Student: The target is a helix-turn-helix domain-containing protein from Alphaproteobacteria.

Target sequence: MDGAVARAVKLINDGALDAESVVSLAMRLGISSRHLARLFERYVGATPRQLAKTLRVQRAKRLLDAGGRTMTDIAFQAGFGSLRRFNAAFAEFYGRAPSSLRAKKNRG

Starting nanobody, numbered sequentially along the chain: EVQLVESGGGQVETGGSLRLSCQASGSISSIGRMAWFRQRPGKEREFVATIFSSDGFITYGSSVKGRFTISRDNAKSTVYLQMNSLKPEDTAVYYCYARKDGLASWGQGTQVTVSS

The two are predicted to dock like this:
């Protein structure tokens, strides 16, 4: 069981849920999506999609803090499928748009 | 840091075929996934095909399934996209994509133009 969760987390980090469903991920692991959901509830404390989103937002924050990238580059390098989804997820987690954090830093 | 270089783009007639190549270089150990995306005129970047290193799992976007085939040459760190039965709506810039340690790297893109 812990092996399946570890494999799932690795695949999610590699972008499995960027373009495919949780059902597809579960099938690749040889378990039902309901079973995968129970394992994630017990061992991760978040759904597979919530974990994927959290990882993407955290990567985006690190890229933003490092500087030197456009918002589009940050979004796609962090694993988002669109700038719109990036902006929405980032604002949900940090309470403000990514550009507003960049604007404060760049003061211009 | 992974650098990605696409090649094989060009102009082709409807019904024709093209093969795209993408070579990865730099810190390429532990690349977990390679993929192709495309951006059609006036549209957002969209998923085309992916292949995972760990389990060899392959999936395609619905608009290209059955017509496009992704493949990988591990010895050369190269991924290919065989595009058959091309249609005008396949006209786009095609981007190579690699995922390493959670981060995505993108190529510069190669233009594919399918004429009527």
């Amino acid at each position: 069981m812990d092996g399946a969760v570890a494999r799932a987390v690795k695949l999610i980090n590699d972008g499995a849920l960027d373009a495919e469903s949780v059902v597809s991920l579960a099938m690749r692991l040889g378990i039902s999506s309901r079973h995968l959901a129970r394992l994630f509830e017990r061992y991760v404390g978040a759904t597979p999609r919530q974990l994927a989103k959290t990882l993407r937002v955290q990567r985006a924050k690190r890229l933003l803090d490092a500087g030197g990238r456009t918002m589009t580059d940050i979004a796609f390098q962090a694993g988002f499928g669109s700038l719109r989804r990036f902006n929405a997820a980032f604002a949900e987690f940090y309470g403000r748009a990514p550009s507003s954090l960049r604007a404060k830093k760049n003061r211009g | 840091e992974v650098q990605l270089v696409e090649s094989g783009g060009g102009q082709v007639e409807t019904g024709g075929s093209l093969r795209l190549s993408c070579q990865a270089s730099g810190s390429i150990s532990s690349i977990g996934r390679m993929a192709w995306f495309r951006q059609r005129p006036g549209k957002e970047r969209e998923f085309v095909a992916t292949i995972f290193s760990s389990d060899g799992f392959i999936t395609y976007g619905s608009s290209v399934k059955g017509r496009f085939t992704i493949s990988r040459d591990n010895a050369k760190s190269t991924v290919y996209l065989q595009m058959n039965s091309l249609k005008p709506e396949d006209t786009a810039v095609y981007y190579c994509y690699a995922r390493k340690d959670g981060l995505a790297s993108w190529g510069q893109g190669t233009q594919v133009t399918v004429s009527s």

Tutor: The structures and binding effects discussed here all come from prediction, not measurement.

Student: Is G32→H + D55→E predicted to let the binder engage the target more strongly?

Tutor: No, far less strongly. The binder's G32, in CDR1, grazes target D14, and its D55, in CDR2, forms a salt bridge with target R28. The mutant has no reliable pose. Glutamate keeps the charge but is longer, and histidine adds bulk, so either could be responsible.

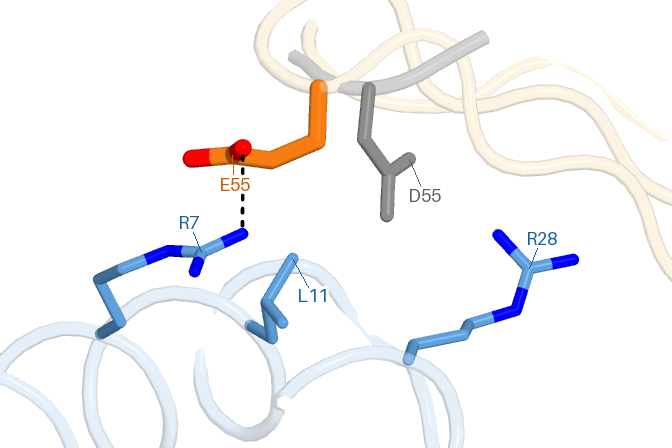
D55→E near target R7, L11 and R28, with the old side chain gray, the new one orange and target residues blue. The close-ups each come from a single predicted structure, whose polar contacts are dashed; the text follows the consensus of the predictions, so the two can differ.

Student: Does D101→N + L103→I gain or lose predicted affinity?

Tutor: It gains, and becomes the working design. In CDR3, position 101 still brushes target N13, and 103 still rests against target R59 and L63. These unchanged contacts don't explain the gain, and neither substitution can be credited alone.

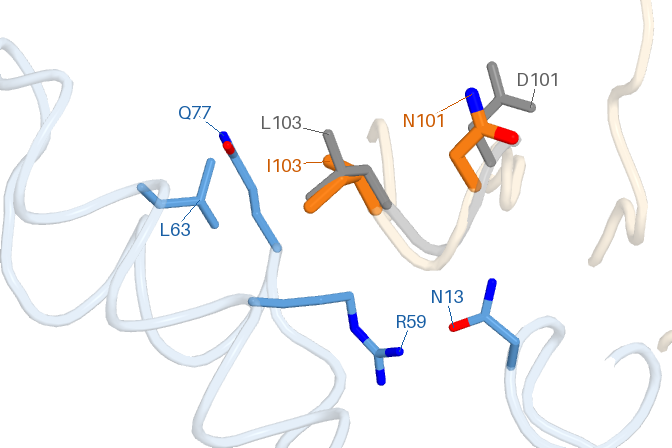
L103→I and D101→N with target N13, R59, L63 and Q77.

Student: Relative to the working design, is S30→G modelled as tighter or looser?

Tutor: Neither; it is about the same and isn't kept. This CDR1 position makes no lasting contact with the target as serine or glycine.

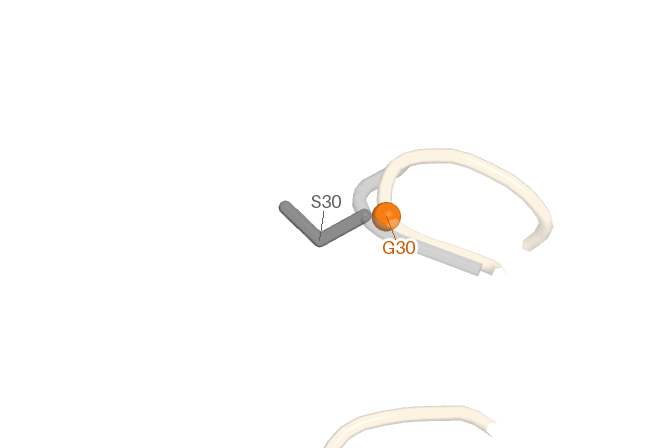
S30→G, with no target residue close enough to be drawn.

Student: What is the predicted net effect of R33→N on binding?

Tutor: A large loss. R33, in CDR1, lies against target D14, hydrogen-bonds to its backbone and forms a salt bridge with target D18. The mutant can't be placed with confidence, probably because asparagine lacks the reach and positive charge that suit this acidic patch.

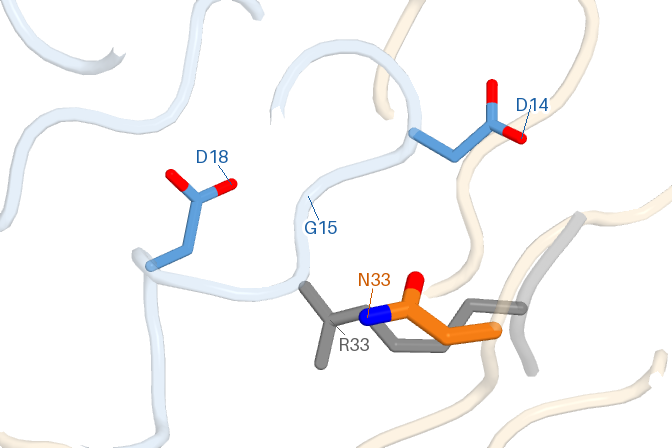
R33→N with target D14, G15 and D18.

Student: Should we expect stronger engagement from F57→W + R99→Q?

Tutor: No, much weaker, with no dependable pose. F57, in CDR2, packs against target E20 and R28. R99, in CDR3, hydrogen-bonds to the target's N13 backbone, touches D14 and pairs with D18, despite the like-charged R59 nearby. Losing that positive charge may hurt, but so may the larger ring at 57.

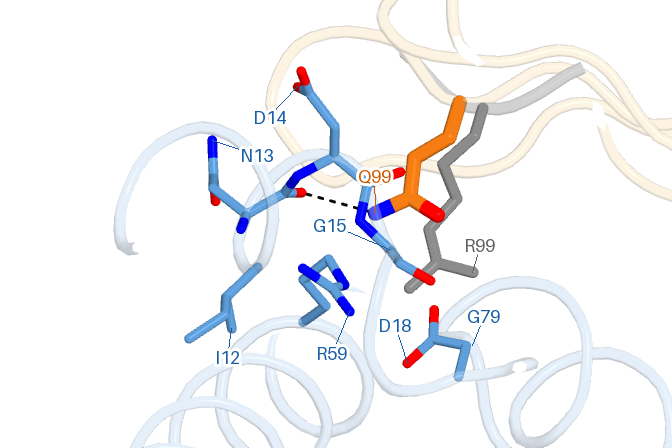
R99→Q with target I12, N13, D14, G15, D18, R59 and G79.

Student: Tell me whether D55→R gains or loses computed affinity.

Tutor: It loses a great deal, and its placement is uncertain. The aspartate pairs with target R28, so arginine presumably replaces attraction with repulsion.

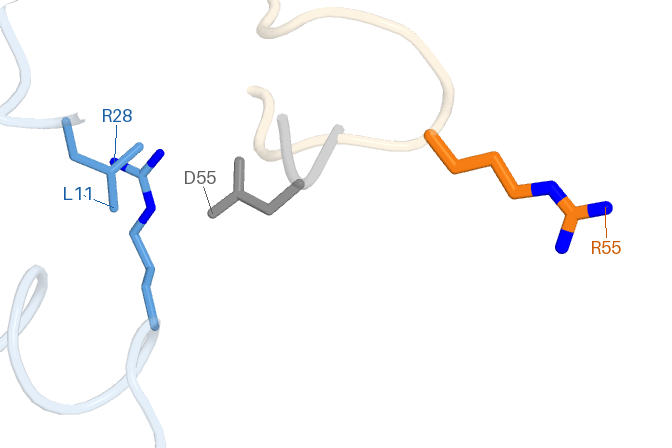
D55→R laid onto the earlier design's pose, with target L11 and R28.

Student: Is G32→A + Y97→R predicted to be tighter or looser?

Tutor: Far looser. The binder's G32 only skims target D14, and Y97, in CDR3, only skims target D18. Arginine might seem a good partner for that aspartate, but no convincing pose emerges, and its effect can't be separated from the alanine's.

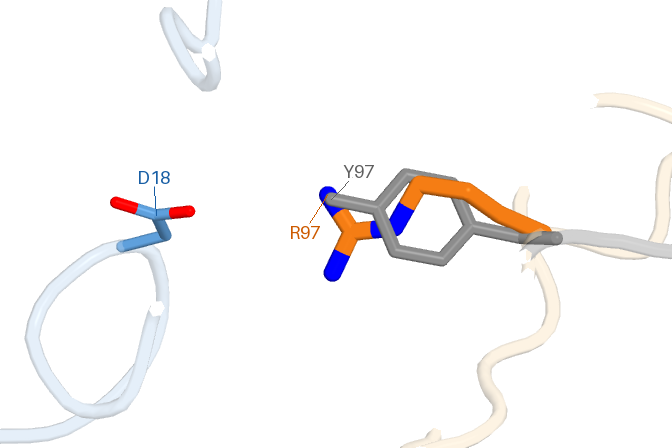
Y97→R beside target D18.

Student: What does G32→S alone do to modelled binding?

Tutor: It brings a large net loss and leaves the pose unresolved. The faint contact with target D14 hardly explains that. I infer that the loop needs glycine's backbone freedom, or has no room for a side chain there.

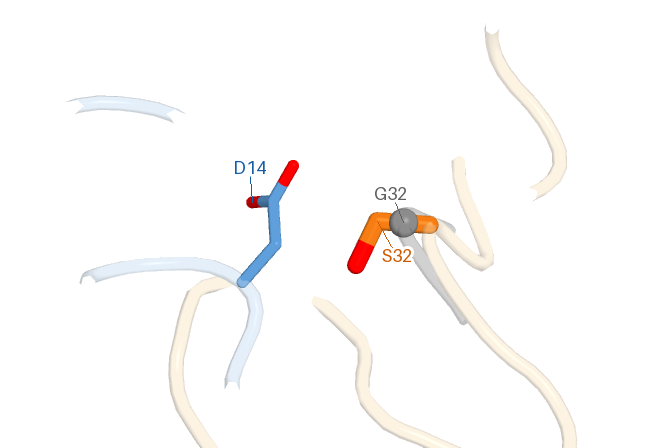
G32→S beside target D14.

Student: Will G32→S + D55→S engage more strongly in the predictions?

Tutor: No, far less strongly, with no settled pose. Serine at 55 cannot form a salt bridge with target R28, but G32→S is already damaging alone, so we learn little about 55.

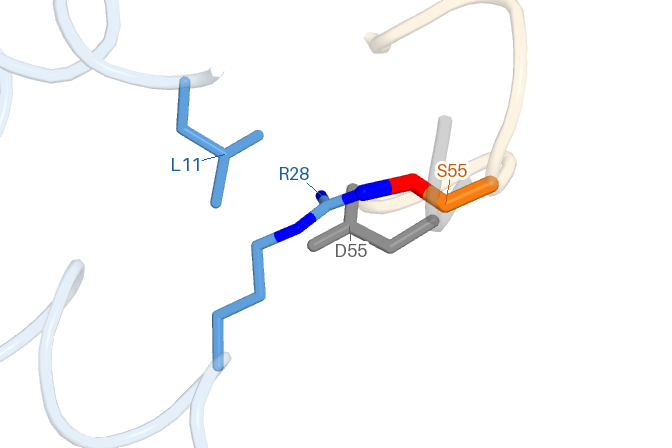
D55→S with target L11 and R28.

Student: Is G102→D + A104→R expected to gain or lose affinity?

Tutor: To lose it, heavily. Both CDR3 residues use their backbones: G102 hydrogen-bonds to target R59, and A104 to the backbone of target Q77, which it also packs against. The mutant has no trustworthy pose. Larger, charged side chains may disturb this close approach, though either could be the cause.

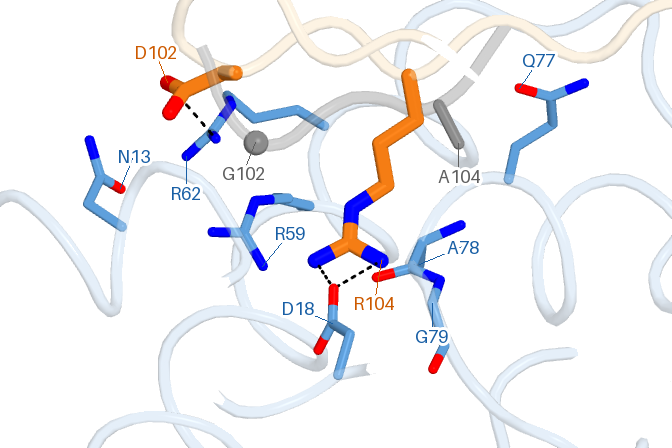
A104→R and G102→D with target N13, D18, R59, R62, Q77, A78 and G79.

Student: Does R33→P come out tighter or looser in the model?

Tutor: Much looser, and the docking is unclear. Like asparagine, proline can't reproduce arginine's reach to the target's D14 backbone or its charge pairing with D18. It may also distort CDR1.

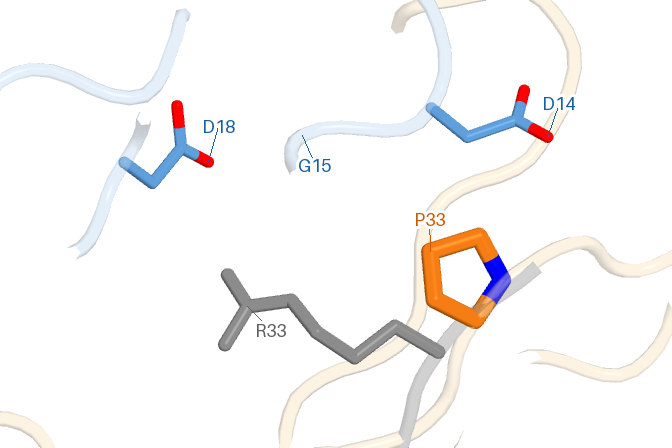
R33→P with target D14, G15 and D18.

Student: What net effect on binding is computed for G32→R + F52→D?

Tutor: A large loss, without a credible pose. F52, in CDR2, sits against target L11, D14, G15, A16 and R28. Aspartate trades that broad ring for a small charged group near target D14, but replacing the binder's G32 could be enough by itself.

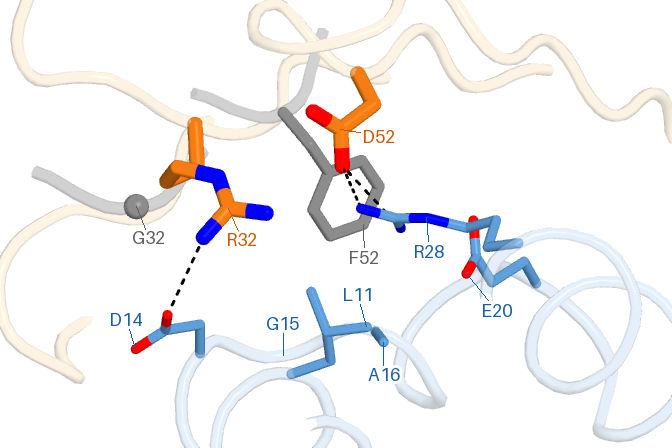
F52→D and G32→R with target L11, D14, G15, A16, E20 and R28.

Student: Is F52→I + N101→Y predicted to strengthen engagement?

Tutor: No, it weakens it sharply, and no firm pose is found. Isoleucine is hydrophobic but may not cover the target's L11 and A16 as the flat ring does. Tyrosine also adds bulk where asparagine just reaches target N13, so the cause is ambiguous.

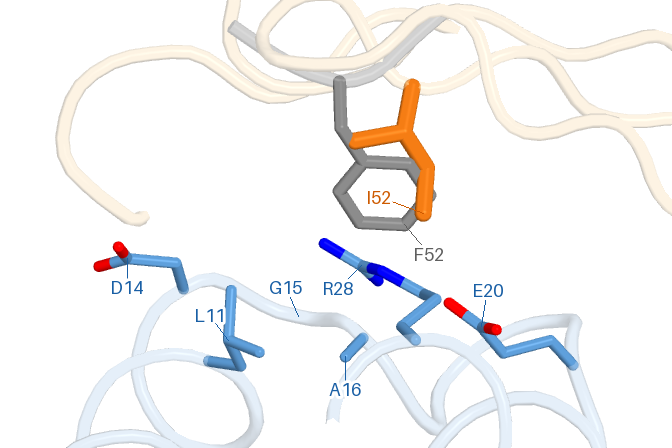
F52→I with target L11, D14, G15, A16, E20 and R28.

Student: Does predicted affinity rise or fall with F52→L + R99→F?

Tutor: It falls steeply, leaving the pose in doubt. Leucine removes the ring at 52, while phenylalanine at 99 can offer neither a side-chain hydrogen bond to target N13 nor a salt bridge to target D18. Both plausibly cost something.

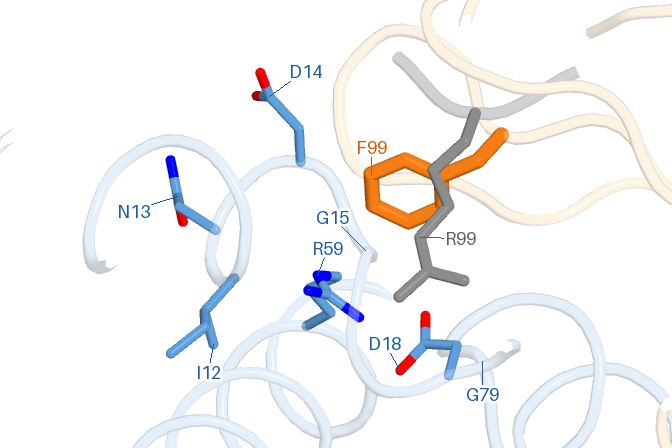
R99→F with target I12, N13, D14, G15, D18, R59 and G79.

Student: Is D55→Q expected to be a tighter or a looser binder?

Tutor: Far looser, with no secure placement. Glutamine can hydrogen-bond but is neutral and longer, which suggests that polarity alone can't replace the salt bridge to target R28.

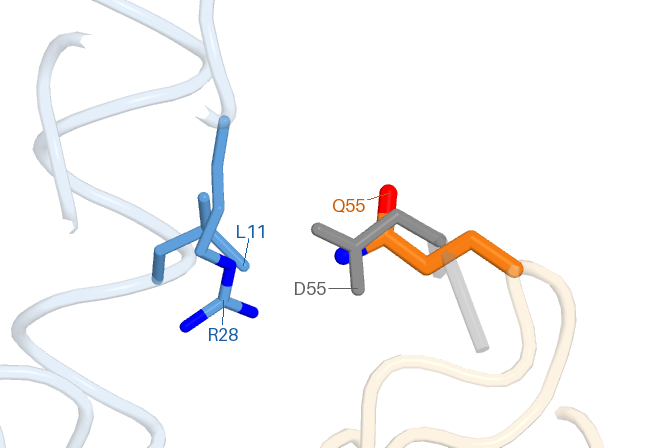
D55→Q laid onto the earlier design's pose, with target L11 and R28.

Student: What is the predicted net effect of Y97→T?

Tutor: A large gain, and this becomes the working design. Tyrosine only grazes target D18, and threonine makes no consistent target contact. Elsewhere, the binder's framework E44 picks up packing with target S82 and a salt bridge with target R85, while R33 loses its hydrogen bond to the target's D14 backbone. The smaller side chain may let the binder settle differently, though that is an inference.

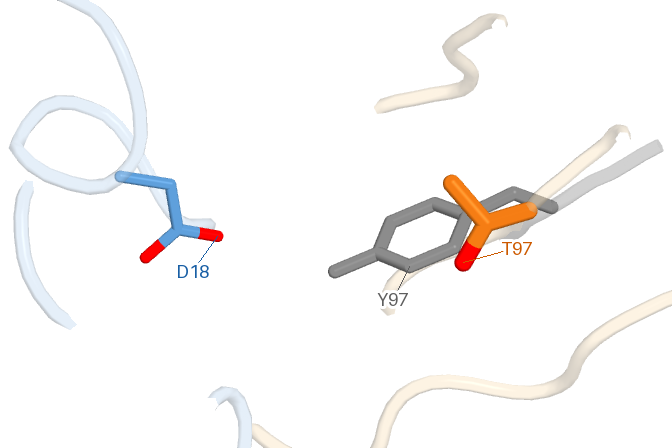
Y97→T near target D18.

Student: Will S30→G + T59→S give stronger modelled engagement?

Tutor: Yes, and both join the working design. Position 30 still has no stable contact. In CDR2, position 59 goes from grazing target E20 to packing against it; the binder's F57 also gains packing there, while its E44 leaves target S82. S30→G made little difference earlier, so the smaller serine at 59 is the likelier cause, but it isn't tested alone.

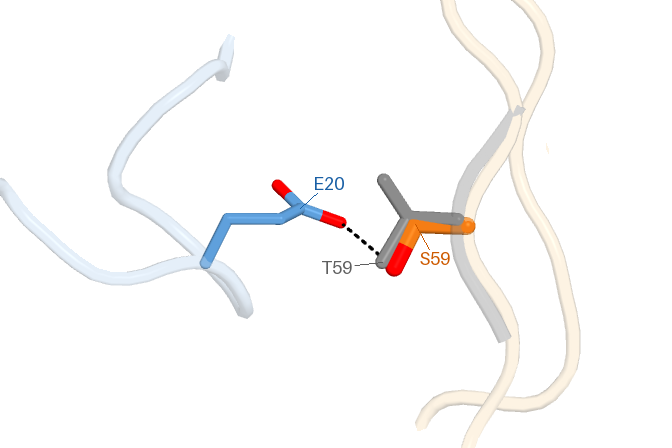
T59→S beside target E20.

Student: Does D55→Y gain or lose affinity in the predictions?

Tutor: It loses a lot, and the pose becomes unreliable. A ring can stack against arginine, but here it apparently can't replace a compact negative charge facing target R28.

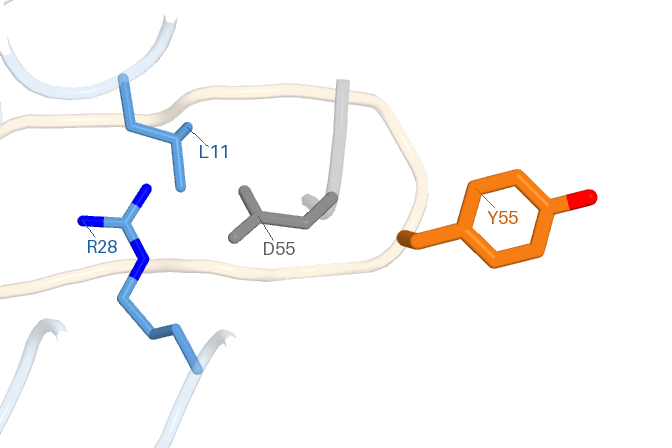
D55→Y laid onto the earlier design's pose, with target L11 and R28.

Student: Is G32→Y + N101→T computed to be tighter or looser?

Tutor: Much looser, with no well-defined pose. The original residues only lightly touch target D14 and N13, respectively. The result fits the other replacements of G32, though threonine's share is unknown.

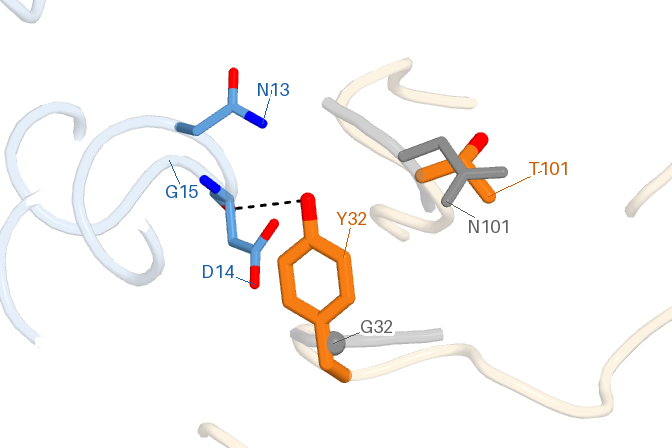
G32→Y and N101→T with target N13, D14 and G15.

Student: Which design is best overall?

Tutor: The one carrying S30→G + T59→S + Y97→T + D101→N + L103→I. It is predicted to bind far better than the start, with a confidently modelled interface.

Its sequence: EVQLVESGGGQVETGGSLRLSCQASGSISGIGRMAWFRQRPGKEREFVATIFSSDGFISYGSSVKGRFTISRDNAKSTVYLQMNSLKPEDTAVYYCTARKNGIASWGQGTQVTVSS

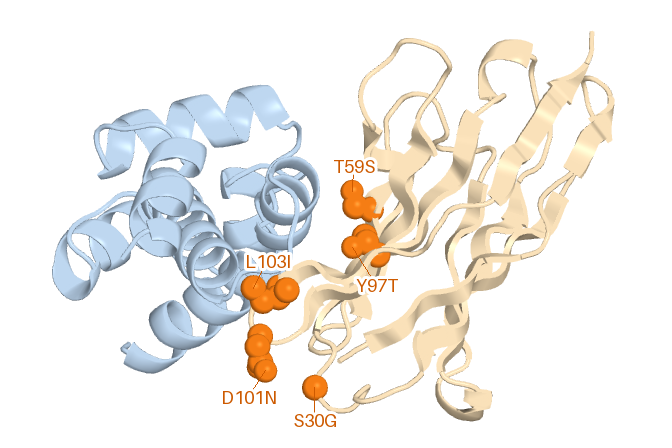
The final complex, with the target pale blue, the binder pale orange and side chains that differ from the start as orange spheres.

Student: What does this target want from a binder?

Tutor: The predictions favor long, positive side chains at binder positions 33 and 99. In the final model, both arginines pair with target D18 and hydrogen-bond to the target backbone, at D14 and N13 respectively. They also favor aspartate at 55, facing target R28, and glycine at 32.

Around these, the binder's F52 covers the target's L11 to A16 region, F57 meets E20 and R28, and framework F47 meets A19. In CDR3, small G102 and A104 make backbone hydrogen bonds to target R59 and Q77, while hydrophobic I103 lies on target R59 and L63. Framework R45 and W106 pack against target F76. The evidence for keeping F52, F57, R99, G102 and A104 comes from contacts and paired substitutions, so it is less direct.

Predicted gains come at the margins: threonine instead of tyrosine at 97, probably serine at 59, and asparagine at 101 together with isoleucine at 103. The predictions argue against adding a side chain at 32, removing or reversing the charges at 33 and 55, or giving up the ring at 52.